Designing a minibinder against BamE

The surface the binder covers on BamE, an outer membrane protein assembly factor from an unclassified betaproteobacterium, is a face of beta strands and their neighbouring loops. It mixes aromatic and aliphatic side chains with hydroxyl groups and acids. All structures and outcomes here are computed, and none comes from a binding measurement.

Target sequence: MYTRALILMAALLCALPATAADPAPRGMPFEVYIRLEHGMTEGELVLRAGKPDHQSWDNVREGLKSYYYFPTLANPFITTISLRSGRIVDIERTRKTL

Starting binder, 77 residues: GRRRRVLIFVRREETARRLVELFEGVEGARIRVEFYENRDFYLVEVEAPEIERDTMDTAITIAPEDILFMYKRRIEQ

Backbone model:
Amino acid sequence: MYTRALILMAALLCALPATAADPAPRGMPFEVYIRLEHGMTEGELVLRAGKPDHQSWDNVREGLKSYYYFPTLANPFITTISLRSGRIVDIERTRKTL
Amino acid sequence: GRRRRVLIFVRREETARRLVELFEGVEGARIRVEFYENRDFYLVEVEAPEIERDTMDTAITIAPEDILFMYKRRIEQ
Repeated sequence: MYTRALILMAALLCALPATAADPAPRGMPFEVYIRLEHGMTEGELVLRAGKPDHQSWDNVREGLKSYYYFPTLANPFITTISLRSGRIVDIERTRKTL
Repeated sequence: GRRRRVLIFVRREETARRLVELFEGVEGARIRVEFYENRDFYLVEVEAPEIERDTMDTAITIAPEDILFMYKRRIEQ
């Protein structure tokens, strides 16, 4: 999978994405989190909260996937949004432990 | 059925590699590793029908000072 050696070799060839790329992730601000609702579209979620830090399919056939907004120093919560066919069906916010 | 998913955030690539080796022994496991350069950590994502407590205990002891955060979920299948 992705190893530091592979990333470093790719970074030497395509260093630009790693060094000149996006600003540090912000996670999900509390004021955004409290306004999320079940049924909200994926597009509206991204518009309000930005791209997720990580995403994974829970069940491709059922259209279920998870968006993750990572904790930061200022916002020590991981926020997990479950989407079914592009709409929010679950919202979890968990304080980073440790 | 439901599956387990664990996100393990680690500082060093070597720790991530050792975790991959550990979880490769878990039946039905799917493992992804990503490096988040802007945050300077590795994410080890493990998804399996079940993950034994002994396996999770072992994961924690591999390099506890390198584990930044561990997040466990049950996910719909």

The starting binder meets this face with its own strands and serves as the baseline, the best design so far, against which each step is judged. Substitutions always refer to the binder.

The first step is E45Q + Q77S. Binder Glu45, on strand 3, hydrogen bonds to target His54 and Ser56, while binder Gln77 grazes target Asp58 and Asn59. The variant ranks about level with the baseline, which stays. Gln45 keeps both hydrogen bonds and Ser77 remains peripheral, suggesting that position 45 can do its job without a charge.

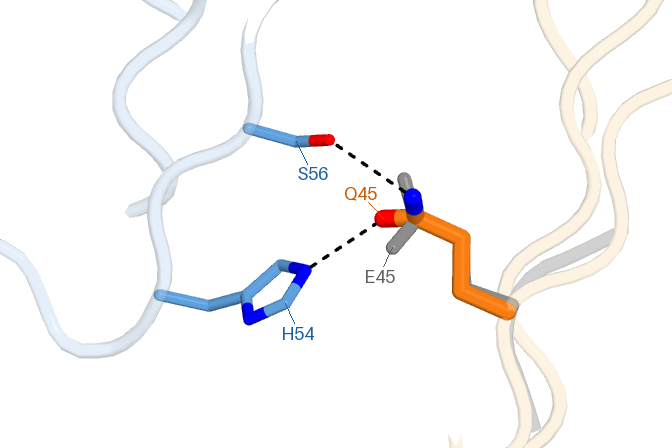
E45Q beside target His54 and Ser56, with the old side chain gray, the new one orange and target residues blue. Throughout, dashed lines are the polar contacts of just the one model drawn; the text follows the consensus of the predictions, so the two can differ.

Next comes R5Q + E45R, changing Glu45 again along with binder Arg5. From strand 1, this arginine forms a salt bridge with target Asp58 and hydrogen bonds to target Tyr68 and the Trp57 backbone. Predicted affinity is far lower, and no reliable binding arrangement emerges. Gln5 cannot form a salt bridge and Arg45 cannot readily accept hydrogen bonds, so either could be responsible.

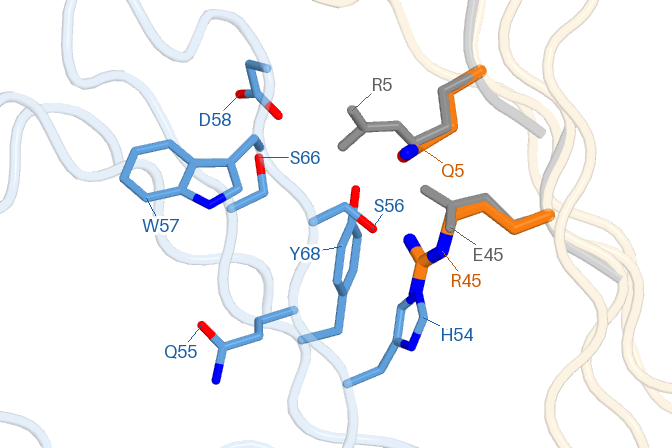
R5Q + E45R near target His54, Ser56, Trp57, Asp58 and Tyr68.

In R5A + R30Q + F69T + R73L, Arg5 changes with binder Arg30, which has no lasting contact, and two residues of strand 4. Binder Phe69 rests against target Pro71, Ile78 and Lys96. Binder Arg73 hydrogen bonds to target Ser66, Tyr68 and Ser82 and lies against Tyr68 and Thr80. This design ranks far worse and cannot be placed with confidence. Removing an aromatic ring and both interface arginines probably costs packing and hydrogen bonds together.

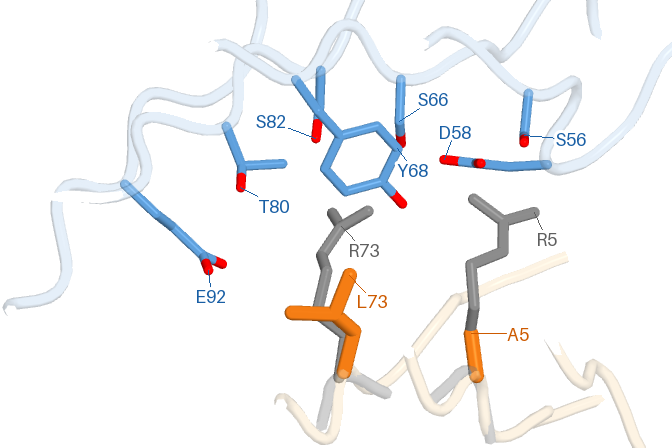
R73L and R5A near target Asp58, Ser66, Tyr68, Thr80 and Ser82.

Y42W alters a strand 3 residue that has no persistent contact with the target. The design ranks higher and becomes the baseline. Trp42 makes no persistent contact either, so the interface does not explain the gain; an effect on the binder's own packing is possible.

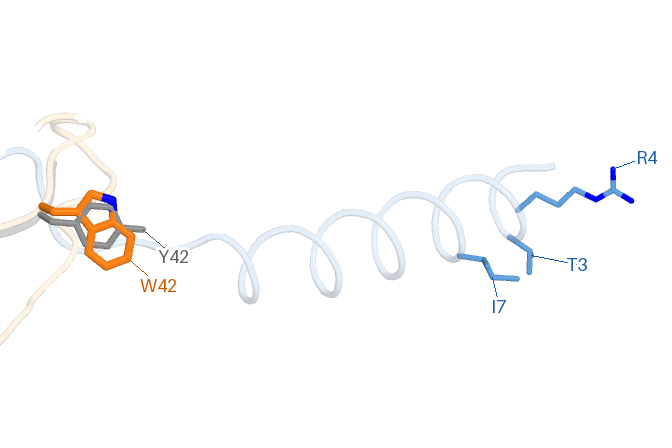
Y42W with target Thr3, Arg4 and Ile7.

The next step is L7P + N38L + R39D + E45Q. Besides Glu45, it replaces binder Leu7, which leans on target Tyr68, and two loop residues. Binder Asn38 hydrogen bonds to the target's Pro23 backbone, while binder Arg39 lies against target Pro25 and Phe70 and hydrogen bonds to the Pro71 backbone. The variant ranks much lower, with its placement uncertain. Proline may disrupt strand 1, and Asp39 may be repelled by target Asp53. E45Q, tolerated earlier, is a weaker suspect.

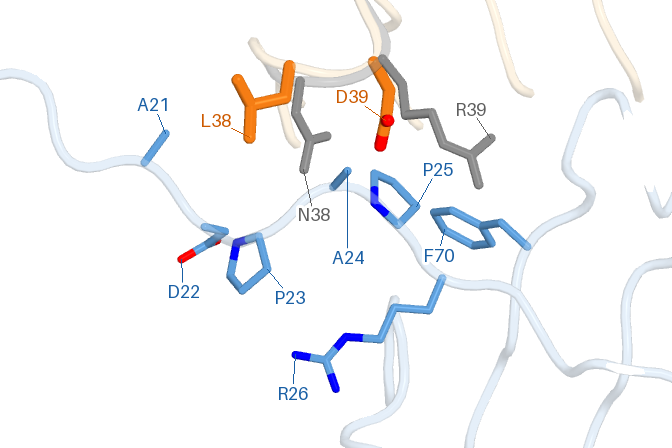
R39D and N38L near target Asp22, Pro23, Pro25 and Phe70.

I67L changes a binder loop residue that just brushes target Leu98. The ranking is essentially unchanged, and the baseline stays. Leu67 has no regular contact, while binder Arg32 gains a hydrogen bond to the target's Gln55 backbone. The shape of this marginal side chain seems to matter little.

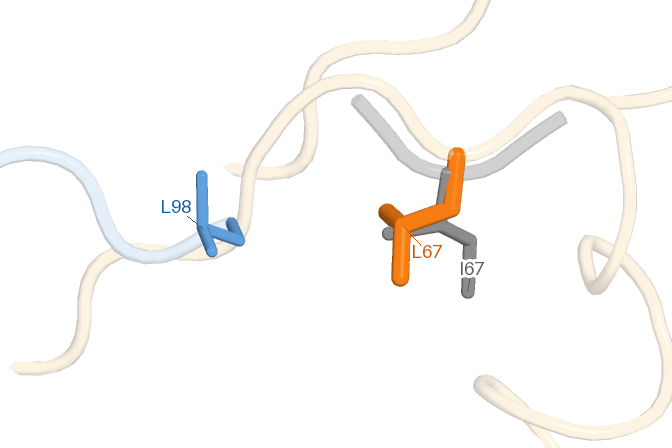
I67L beside target Leu98.

R5T + R32Y + F69Y + R73L revisits Arg5, Phe69 and Arg73, with the contacts described above, and adds binder Arg32, which now only skims target Gln55 and Ser56. Predicted affinity falls sharply, and no dependable complex is modelled. Tyr69 keeps an aromatic ring, so the missing arginines at 5 and 73 are plausible causes, although the added hydroxyl may also fit poorly.

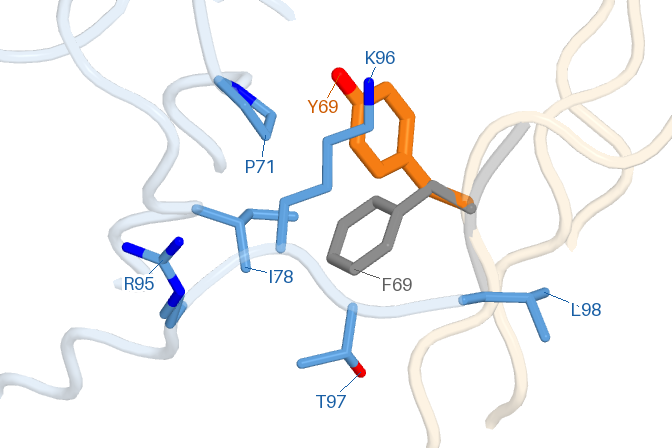
F69Y near target Pro71, Ile78 and Lys96.

R32E + N38G + R39Q + M70K replaces Arg32, the loop pair that touches target Pro23, Pro25, Phe70 and Pro71, and binder Met70, which grazes target Leu98. It ranks far below the baseline, and its position on the target is unresolved. Glycine may loosen the loop and glutamine may cover the target's rings poorly, but the individual effects cannot be separated.

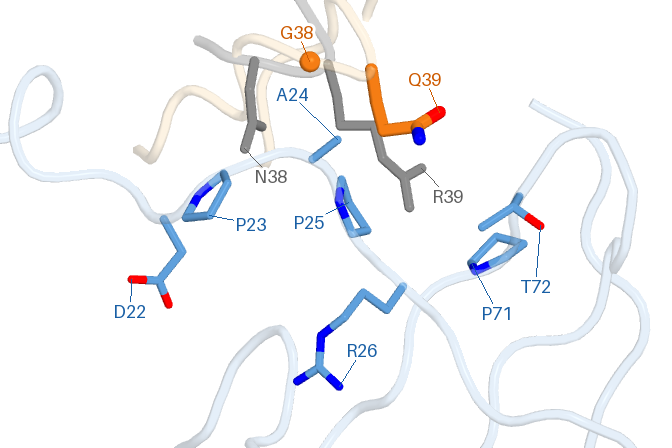
R39Q and N38G near target Pro23, Pro25 and Pro71.

R32Q + V33M + R39Y + F41A also changes Arg32 and Arg39. Binder Val33 makes no sustained contact, and binder Phe41 sits against target Phe70. The combination ranks better and is carried forward whole. Tyr39 lies against target Pro25, Asp53 and Phe70 and hydrogen bonds to Asp53, while Gln32, Met33 and Ala41 stay clear of the target. Binder Leu43 and Phe69 now reach target Phe70, and binder Tyr36 settles against target His54. The new ring and the room left by Phe41 may together allow a closer fit.

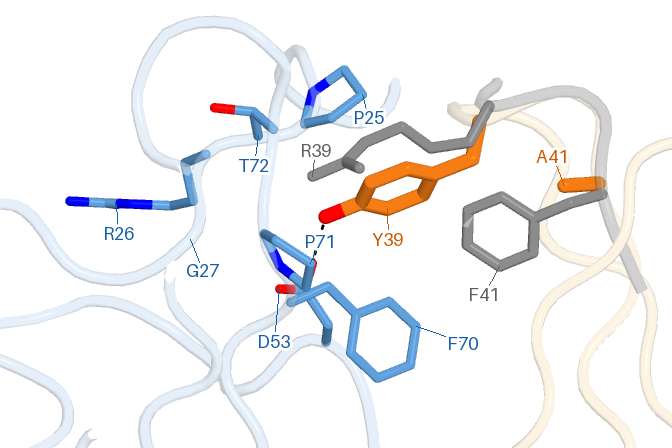
R39Y and F41A near target Pro25, Asp53 and Phe70.

Q32S + I60R changes two binder residues without stable target contacts, on strand 2 and helix 2. The variant ranks much the same and is not kept. Ser32 stays out of contact, Arg60 reaches target Leu98, and the binder's Met70 backbone hydrogen bonds to target Thr97. Extra contacts at this end of the target apparently add little.

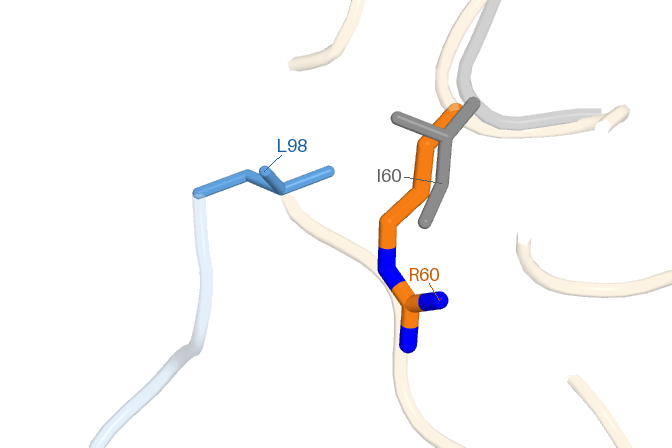
I60R beside target Leu98.

In F9L + E47D, binder Phe9 starts against target Phe70 and binder Glu47 lightly touches target Trp57. Predicted affinity holds about steady, leaving the baseline in place. Leu9 still meets Phe70 and Asp47 loses its slight contact. A nonpolar side chain seems sufficient at position 9, even without a ring.

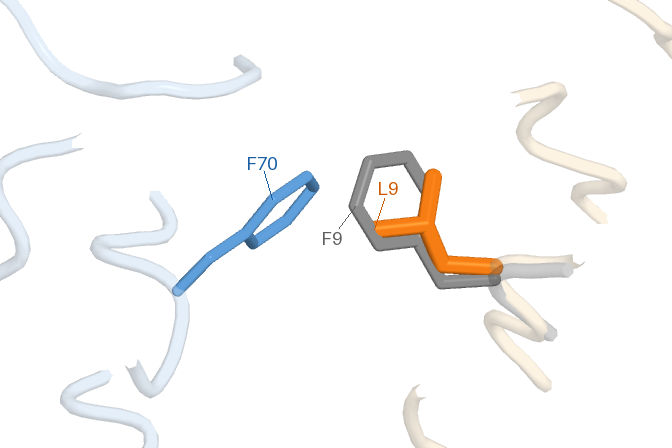
F9L beside target Phe70.

R5K + L43Y changes Arg5, which links target Trp57, Asp58 and Tyr68, and binder Leu43, which rests on target His54 and Phe70. The design ranks far lower. Lys5 keeps the salt bridge but trades its hydrogen bonds to Trp57 and Tyr68 for one to target Ser56. Tyr43 lies against His54 and hydrogen bonds to it, but leaves Phe70. Other contacts also go: binder Tyr36 packing on target His54, binder Glu45 bonding to target Ser56, and binder Phe69 touching target Ile78. Lysine may be unable to replace arginine's branched set of donors, or the bulkier tyrosine may disturb its neighbours.

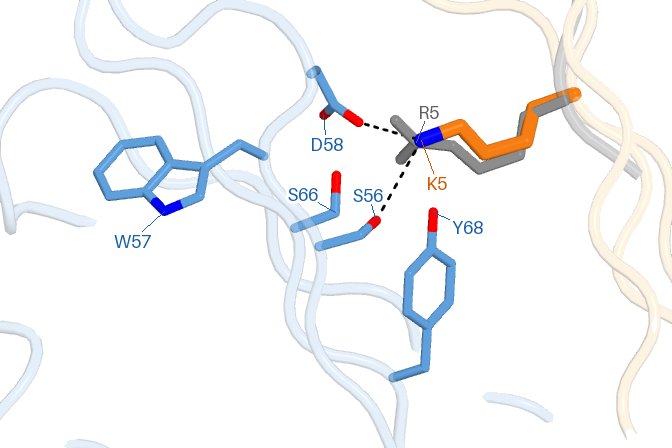
R5K near target Ser56, Trp57, Asp58 and Tyr68.

The following step is Y36K + Y39W. Binder Tyr36 hydrogen bonds to target His54 and lies against His54 and Phe70, while binder Tyr39 covers target Pro25, Asp53 and Phe70. This pair ranks higher and sets a new baseline. Lys36 keeps its His54 contacts and adds a hydrogen bond to the target's Asp53 backbone. Trp39 retains tyrosine's contacts and extends to target Pro71 and Thr72. A positive charge near Asp53 and a broader ring could each contribute.

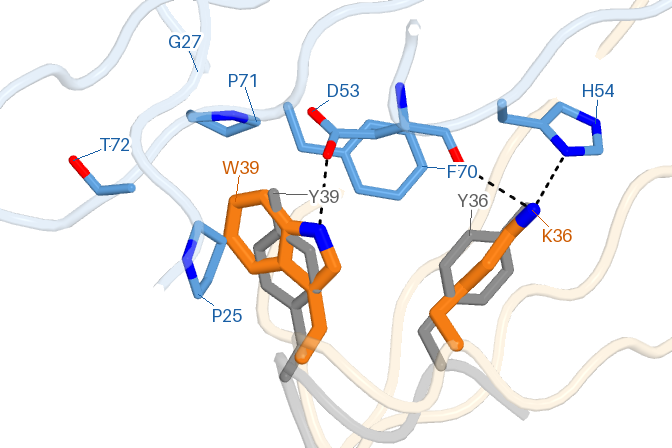
Y39W + Y36K near target Pro25, Asp53, His54, Phe70, Pro71 and Thr72.

R5H + E47M + F69S + E76M replaces Arg5 and Phe69, the latter now touching target Phe70, Pro71, Ile78 and Lys96. It also changes binder Glu47, which skims target Trp57, and binder Glu76, which skims target Asp58 and Leu64. Predicted affinity is much lower, with no convincing placement. Histidine probably lacks the reach and charge to pair with Asp58, and serine would leave a nonpolar patch uncovered.

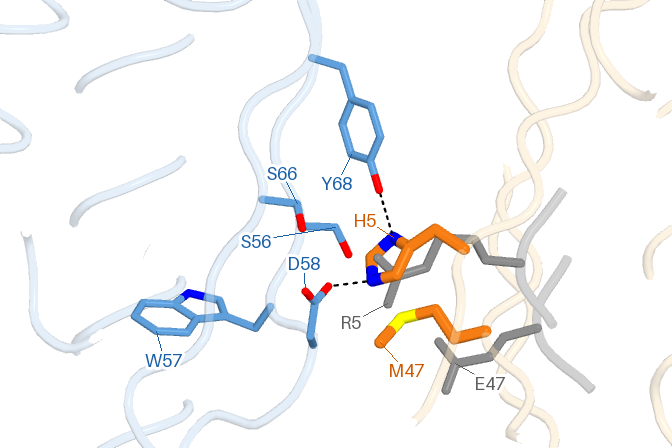
R5H and E47M near target Trp57, Asp58 and Tyr68.

F9M + W39Y changes Phe9, on target Phe70, and Trp39, which spans target Pro25, Asp53 and Phe70 through Thr72. It ranks on a par with the baseline, which is retained. Met9 still touches Phe70. Tyr39 keeps Asp53 and Phe70 but loses the prolines and Thr72, and binder Ile60 leaves target Leu98. Tryptophan's extra reach thus seems dispensable, hinting that Lys36 mattered in the earlier gain, unless Met9 compensates here.

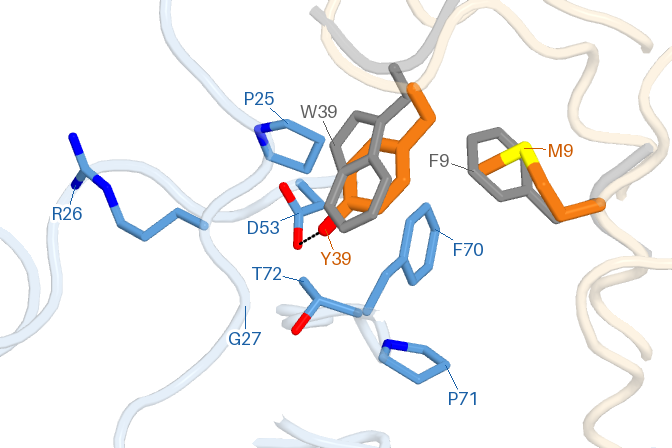
W39Y and F9M near target Pro25, Asp53 and Phe70.

F9K + W39H + E45S + F69Q replaces Phe9, Trp39 and Phe69, all in contact with target Phe70, along with Glu45, the partner of target His54 and Ser56. The result ranks far worse, and the binder has no well-defined position. More polar side chains probably enclose Phe70 poorly, and Ser45 may be too short to keep the hydrogen bonds.

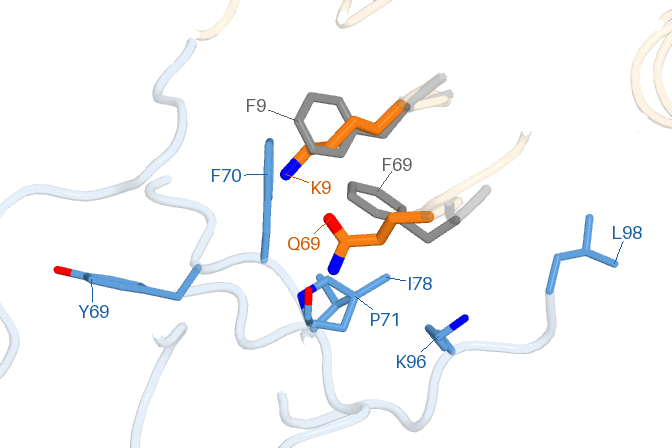
F69Q and F9K near target Phe70, Pro71, Ile78 and Lys96.

The best design is therefore the baseline set by Y36K + Y39W. Relative to the start it carries R32Q + V33M + Y36K + R39W + F41A + Y42W. It ranks far higher than the starting binder, and its interface is predicted with confidence.

Final sequence: GRRRRVLIFVRREETARRLVELFEGVEGARIQMEFKENWDAWLVEVEAPEIERDTMDTAITIAPEDILFMYKRRIEQ

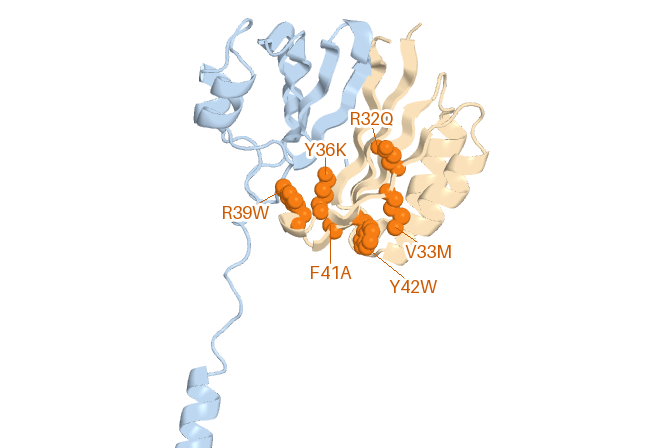
The final complex, with the target pale blue, the binder pale orange and side chains that differ from the start as orange spheres.

The predictions favor a binder that surrounds target Phe70 with nonpolar groups: phenylalanine, leucine or methionine at position 9, tryptophan or tyrosine at 39, leucine at 43 and phenylalanine at 69. Beside this cluster, they favor lysine at 36 facing target Asp53 and His54, and glutamate or glutamine at 45 for target His54 and Ser56. Tryptophan at 42 helps without steady contact.

Around target Tyr68, the favored designs keep binder Leu7, Arg5 reaching to target Asp58, and Arg73 among the target's hydroxyl groups. Binder Tyr71, never varied, also lies on Tyr68 and hydrogen bonds to target Thr80 and Glu92. Every variant that replaces Arg5, Phe69 or Arg73 ranks far lower, though always with other substitutions present, so their individual importance is inferred. The predictions argue against losing these residues, placing proline in strand 1, or putting small or strongly polar side chains at 9 and 39, and they show little reward for added contact with target Leu98.